Target, a bacterial DUF2505 domain-containing protein (possibly one domain of it): MAKEFTYRQSFEADPTTVFAMLRDPEYVQVKCAATGSLETTVEVNATPDGAVTITSTRVLPADVPAPAKKFVGETISATETQEWSAASPDGSRTAAVSVDFSGPLSFSGSLSLAPAADGSSVQTQGTFKASVPFVGGTIESVAAEQTEKYLKAEERVAAEWQRDHG

Starting design, a 75-residue minibinder: EPKPFKEFSAKEKIEILEELIKDFERKKKTGDGSIMSILALFQILIANGEPDVEIPNDKDERIKLGKKALKKAKQ

The predicted pose of the binder on its target:
């Protein structure tokens, strides 16, 4: 059974400014490093109609004690693809998002960047799916909890970025 | 290169389980996630012939399950 997920991030800048950050490969590198990535690759591809696809791959340490690393391996990988629409007149955009983890876990859903009272919001909505019997529900629940923490940490990283690049 | 749990010595199996249990206890205190440790415990249960055992989301029950597997490995 898949796990439904939703989370709303707040950013202090307008949607056009926030999207310029979200699609900046340096921002993606900084965000990923700040949240544990050992190595990150990023590709950003824009089409003439204004759509933007952001693809990133993170190499993450396997979060287990050292003796268990000989059993389960040293690292895992996560590949994320965000396919953003062209901007609407108010700067808002939507994206299809997918994340594949090298462990048997995936996420698929959507992102919605929109104006908000104090700047912008990004809503993440989708489902986690773990392809292991008997433990899938537990893995999906833990993934949802960790993803909330990850998205909350991104808000802090984004605030720091915008102060430094502002 | 990682190897299957059954290929470790009895002493190594005990060490892996002890460290996994410590990791679960640490992450219960910090609130950090434990996905890889949960998957490791699941694979150990499969190797012990218990593929149908559910690993609960409840952190105390997960620690109890790890301790049960450790007790079995010491026998």

The site is largely nonpolar. On one side, the binder's N-terminal loop and first helix meet target D63, P65, P67, K70 and F71. On the other, a later binder loop lies against target F134, V135 and T138. The binder's second helix spans the two, touching target F71, I76, I139 and V142. All structures here are computed, so every effect on binding is a prediction rather than a measurement.

## Trial 1

When A40V+F42Q is introduced into the starting design, predicted binding holds steady. V40 keeps target F71 and adds A68, while Q42 retains target V135 and hydrogen-bonds to the P133 backbone. Binder I38 and I44 lose their packing on target T138 and F71, respectively, which may offset the gains. Neither substitution is kept.

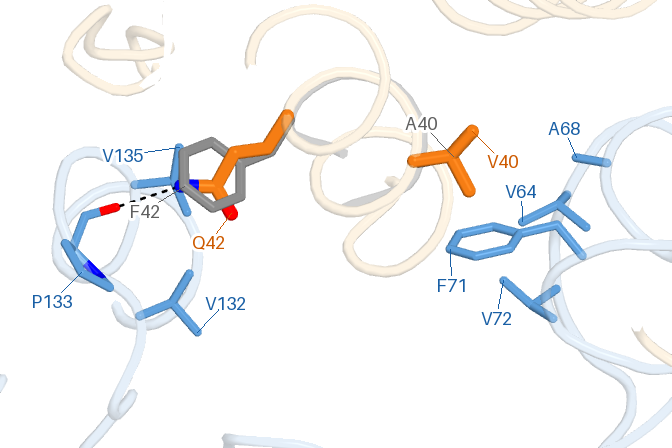
F42Q and A40V near target F71, P133 and V135, with old side chains gray, new ones orange and target residues blue. Throughout, dashed lines are the polar contacts of just the one model drawn; the discussion ignores those that don't recur across predictions.

## Trial 2

E19F+D23N+D52E is predicted to be highly detrimental to binding. Originally, binder E19 and D23 lie against target P65, E19 also touches P67, and binder D52 rests on target F134. The variant cannot be placed reliably on the target, so no new contacts are available to explain the loss.

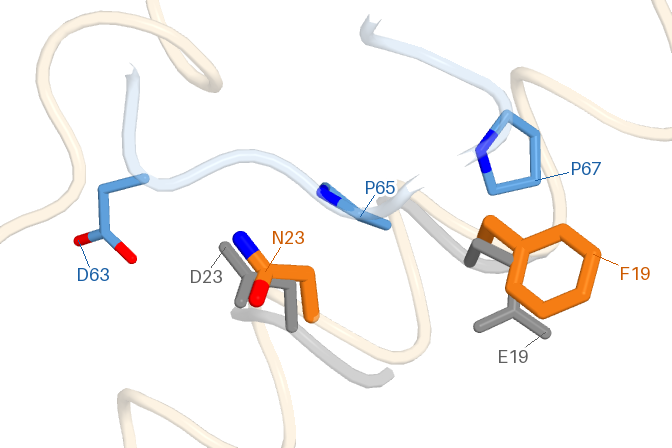
E19F and D23N with target D63, P65 and P67.

## Trial 3

The M36I+I44M+I55F change seems to hurt in the model. The shorter, branched I36 trades target I76 for V64, and M44 only grazes target F71. F55 adds a backbone hydrogen bond to target F134, but binder N57 loses its bond to T138. Poorer packing by the second helix may outweigh the gains.

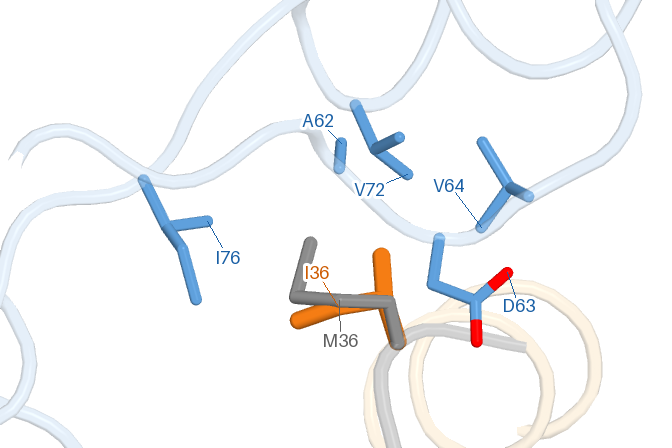
M36I among target V64, V72 and I76.

## Trial 4

Once G33S+Q43D is introduced, the binder is predicted to bind more tightly. S33 preserves the backbone hydrogen bond to target Q146 and adds packing on V142, which glycine has no side chain to supply. D43 touches target F71 as Q43 did.

Nearby, binder D32 forms a salt bridge with target K149 and binder S34 hydrogen-bonds to the target D63 backbone, while G31 and K27 give up their hydrogen bonds to those residues. A better-seated loop is a plausible cause, although neither substitution is tested alone. Both enter the running best.

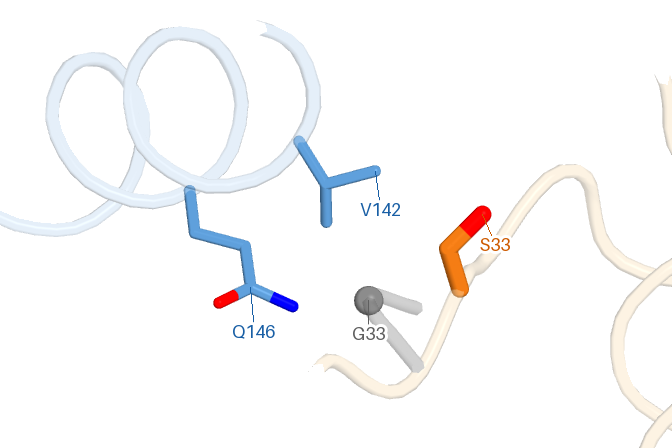
G33S beside target V142 and Q146.

## Trial 5

When I35V+I55V is introduced into the running best, modeled binding stays about the same. V35 keeps target I139 and V142 but loses A143. V55 keeps target V135 and T138 but loses the backbone bond to F134. Valine, also branched and nonpolar, apparently preserves the packing that matters. The running best is unchanged.

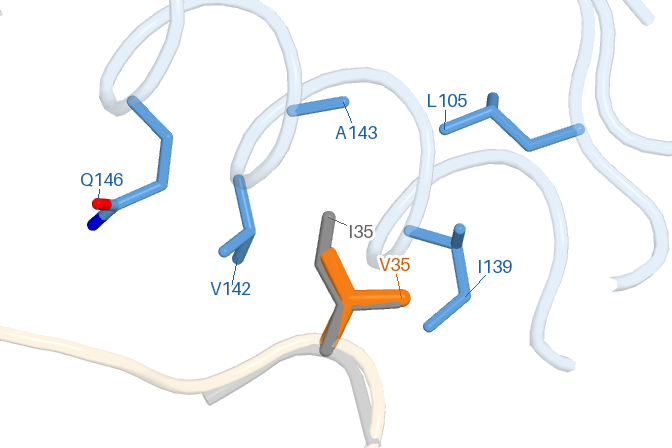
I35V facing target I139, V142 and A143.

## Trial 6

D52A+I55V is predicted to be neutral relative to the running best. A52 touches target F134 as the aspartate did, suggesting that this contact needs no charge. V55 again holds target V135 and T138 without the F134 backbone bond. The pair is not carried forward.

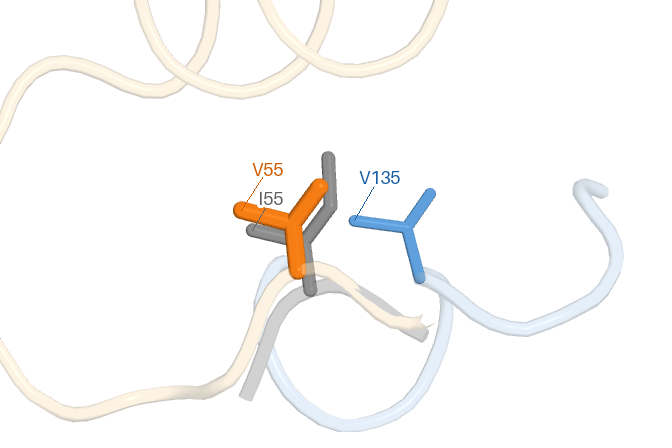
I55V next to target V135.

## Trial 7

The K3I+I35V+D52G change seems to do little to predicted binding. Position 3 hydrogen-bonds to target K70 through its backbone, which isoleucine can also do. V35 here retains target I139, V142 and A143. G52 nearly loses target F134, and binder P2 and I16 let go of target G73 and F71, at little apparent cost. None is retained.

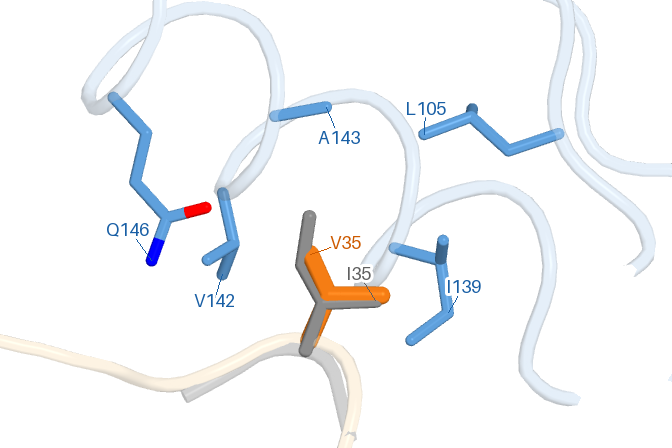
I35V with target I139, V142, A143 and Q146.

## Trial 8

Once E1G+D23L+F42H is introduced, the design becomes a tighter binder in the model. D23 had placed a negative charge near target D63. L23 removes that likely repulsion and offers a nonpolar side chain to target V64 as well as P65, which binder L20 now also touches. H42 keeps target V135 and adds V132, whereas position 1 only brushes target K70 before and after.

The chemistry points to positions 23 and 42, but their shares cannot be separated. All three substitutions join the running best.

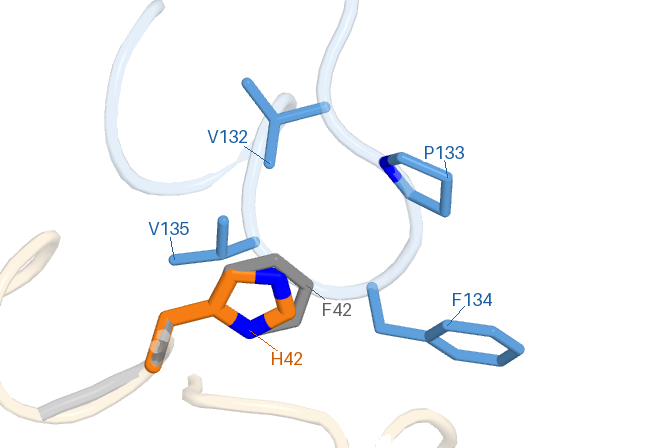
F42H beside target V132, P133, F134 and V135.

## Trial 9

When K3I+S34E+R62K is introduced into the running best, predicted binding declines sharply. The binder shifts: I3 touches target V72 instead of bonding to K70, and L23 leaves target V64 and P65. E34 abandons target D63 for V142, and binder K62 loses the arginine's marginal contact with target T138. Since K3I was tolerated in trial 7, a likelier cause is replacing the small S34 with a longer acid beside the acidic target D63.

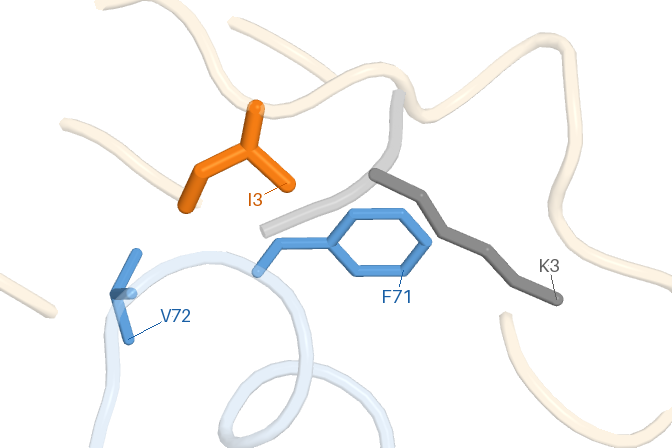
K3I near target F71 and V72, with the old binder superimposed on the new pose.

## Trial 10

F5W+S33E+I55L is expected to be detrimental relative to the running best. W5 stays on target F71, and E33 keeps the serine's contacts with target V142 and Q146. L55 retains the backbone bond to target F134 but loses V135 and T138. Leucine branches farther from the backbone than isoleucine or valine and may fit less well, though the other substitutions could contribute.

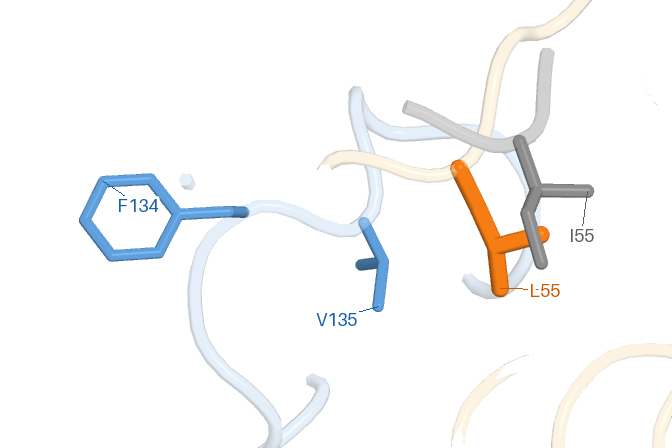
I55L with target F134 and V135.

## Trial 11

The P2I+P4Y+F5W change seems to make no difference to computed binding. I2 only skims target V72 and G73, where proline packed, and Y4 loses the proline's faint contact with target F71. W5 again covers F71. The N-terminal loop appears tolerant, and F5W becomes a less likely cause of the previous decline. The running best stands.

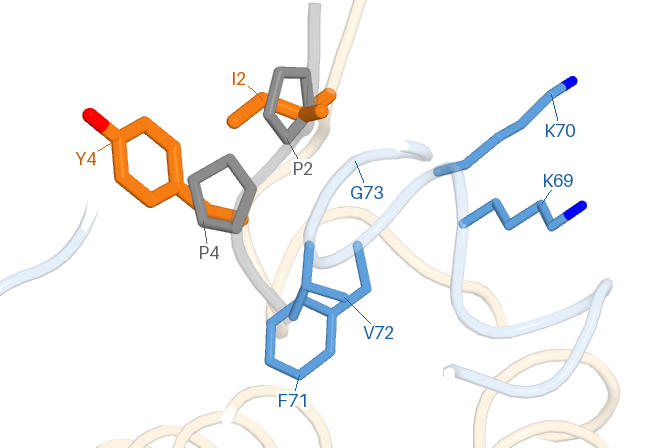
P2I and P4Y along target K69 to G73.

## Trial 12

Once L23E+A40V is introduced, the design becomes a weaker binder by prediction. E23 loses target V64 and restores a negative charge near D63, recreating the situation with the original aspartate. V40 touches target F71 as alanine did. Because A40V was part of a neutral pair in trial 1, the acid at position 23 is the likelier liability.

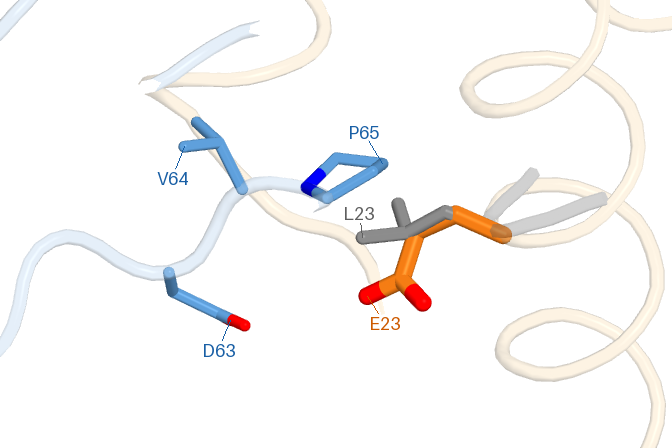
L23E beside target D63, V64 and P65.

## Trial 13

When S33Y+I44A is introduced into the running best, modeled binding falls steeply. Y33 keeps target V142 and Q146 and even adds a hydrogen bond to E145, but A44 is too short to reach target F71. Lost nonpolar packing may be responsible, although the bulky tyrosine could carry a cost that its contacts do not show.

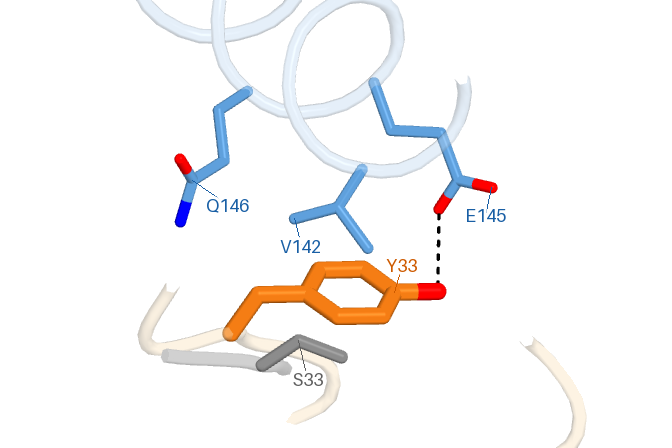
S33Y with target V142, E145 and Q146.

## Trial 14

S33Y+M36F+E54I is predicted to be strongly detrimental to binding. Y33 now lacks the backbone bond to target Q146. F36 keeps target I76 but loses A62, and binder L23 slips off target V64. I54 rests on target F134 as the glutamate did. Rigid rings may fit poorly where a small serine and a flexible methionine sat, but neither is tested alone.

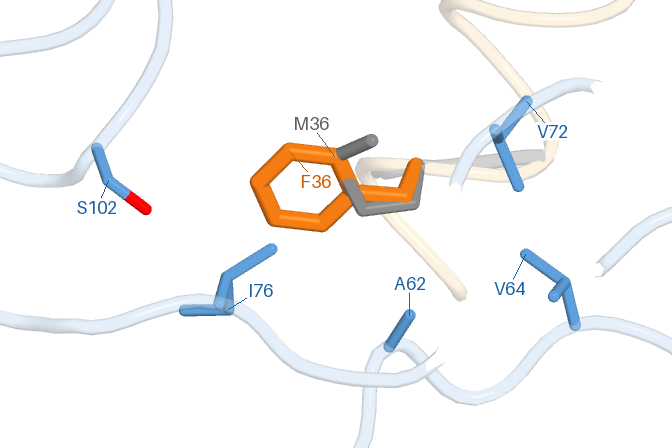
M36F among target A62, V64, V72 and I76.

## Trial 15

The P2W+S34K change seems to hurt predicted binding badly. The pose shifts, with W2 moving from target V72 and G73 to G103 and P104, and binder K3 and F8 releasing target K70. K34 leaves target D63 for V142, as E34 did. That opposite charges behave alike suggests that size or the lost hydrogen bond matters more than charge, though W2 may also contribute.

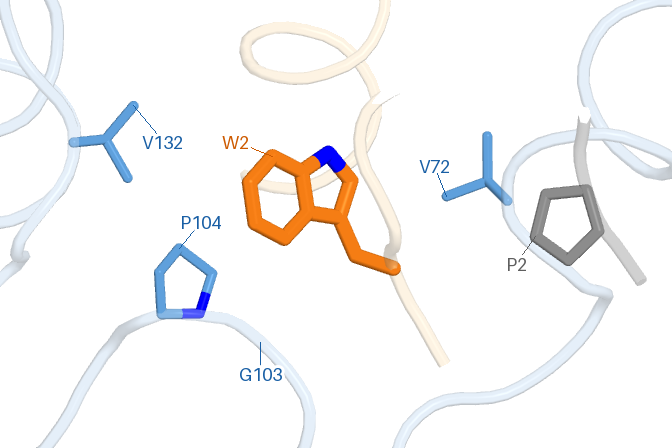
P2W with target V72, G103 and P104, with the old binder superimposed on the new pose.

## Trial 16

Once L23M+S34Y is introduced, the binder is expected to be much weaker. M23 preserves packing on target V64 and P65, but Y34 loses the hydrogen bond to the target D63 backbone. Binder K27 also loses its salt bridge to target D63, and binder D32 moves unfavorably close to that acid. Enlarging position 34 again appears to disturb this loop.

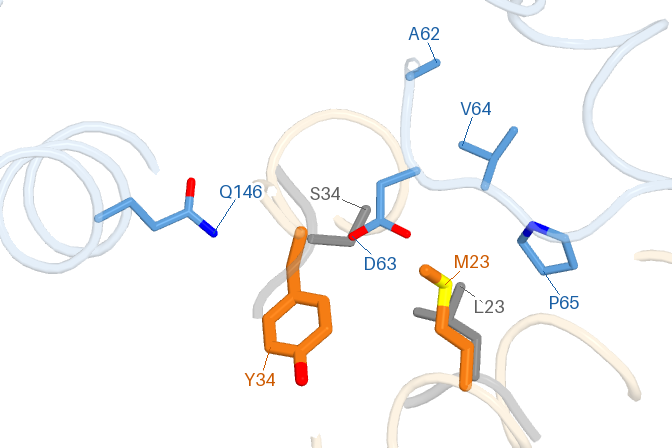
L23M and S34Y near target D63, V64, P65 and Q146.

## Trial 17

When S37L+I55T is introduced into the running best, predicted binding drops markedly. S37 hydrogen-bonds to the target D63 backbone, whereas L37 has no hydroxyl and makes only glancing contact. T55 keeps the isoleucine's contacts with target F134, V135 and T138. The lost serine bond is the visible explanation, though threonine's polarity beside target V135 could also count.

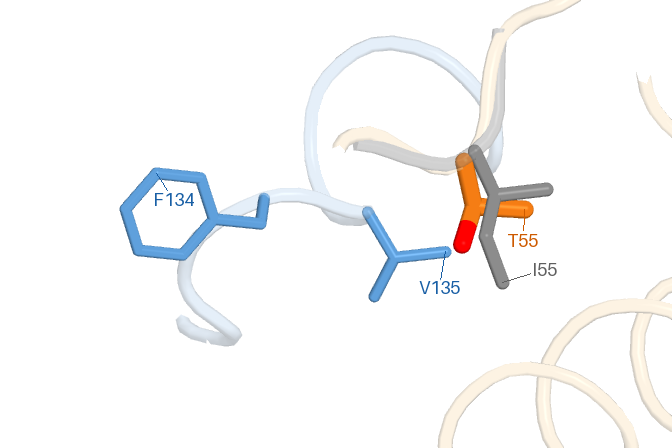
I55T next to target F134 and V135.

## Final design

The best design comes from trial 8 and carries E1G+D23L+G33S+F42H+Q43D. It is predicted to bind far better than the starting design, with a confidently modeled interface.

Final sequence: GPKPFKEFSAKEKIEILEELIKLFERKKKTGDSSIMSILALHDILIANGEPDVEIPNDKDERIKLGKKALKKAKQ

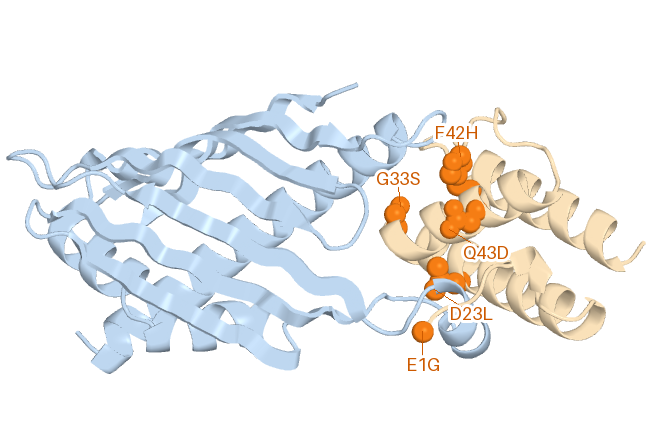
The final complex, with the target pale blue, the binder pale orange and side chains that differ from the start as orange spheres.

## What the target favors

The predictions favor nonpolar coverage of the site, with small polar residues near target D63. Binder F5, F8, I16 and I44 surround target F71, leucine at position 23 covers target V64 and P65, and methionine at position 36 reaches target I76. Binder I35, I38 and L39 gather on target I139, while H42 and I55 meet target V135. Isoleucine or valine suits positions 35 and 55.

Serine is favored at positions 34 and 37, both bonding to the target D63 backbone, and at position 33, against target V142. Binder K27 supplies a positive partner for target D63. Position 52 and the N-terminal loop accept several substitutions without predicted gain.

The predictions argue against an acid at position 23, larger side chains at 33, 34 or 37, and replacing M36 or I44. Because the substitutions come in groups, each preference remains an inference.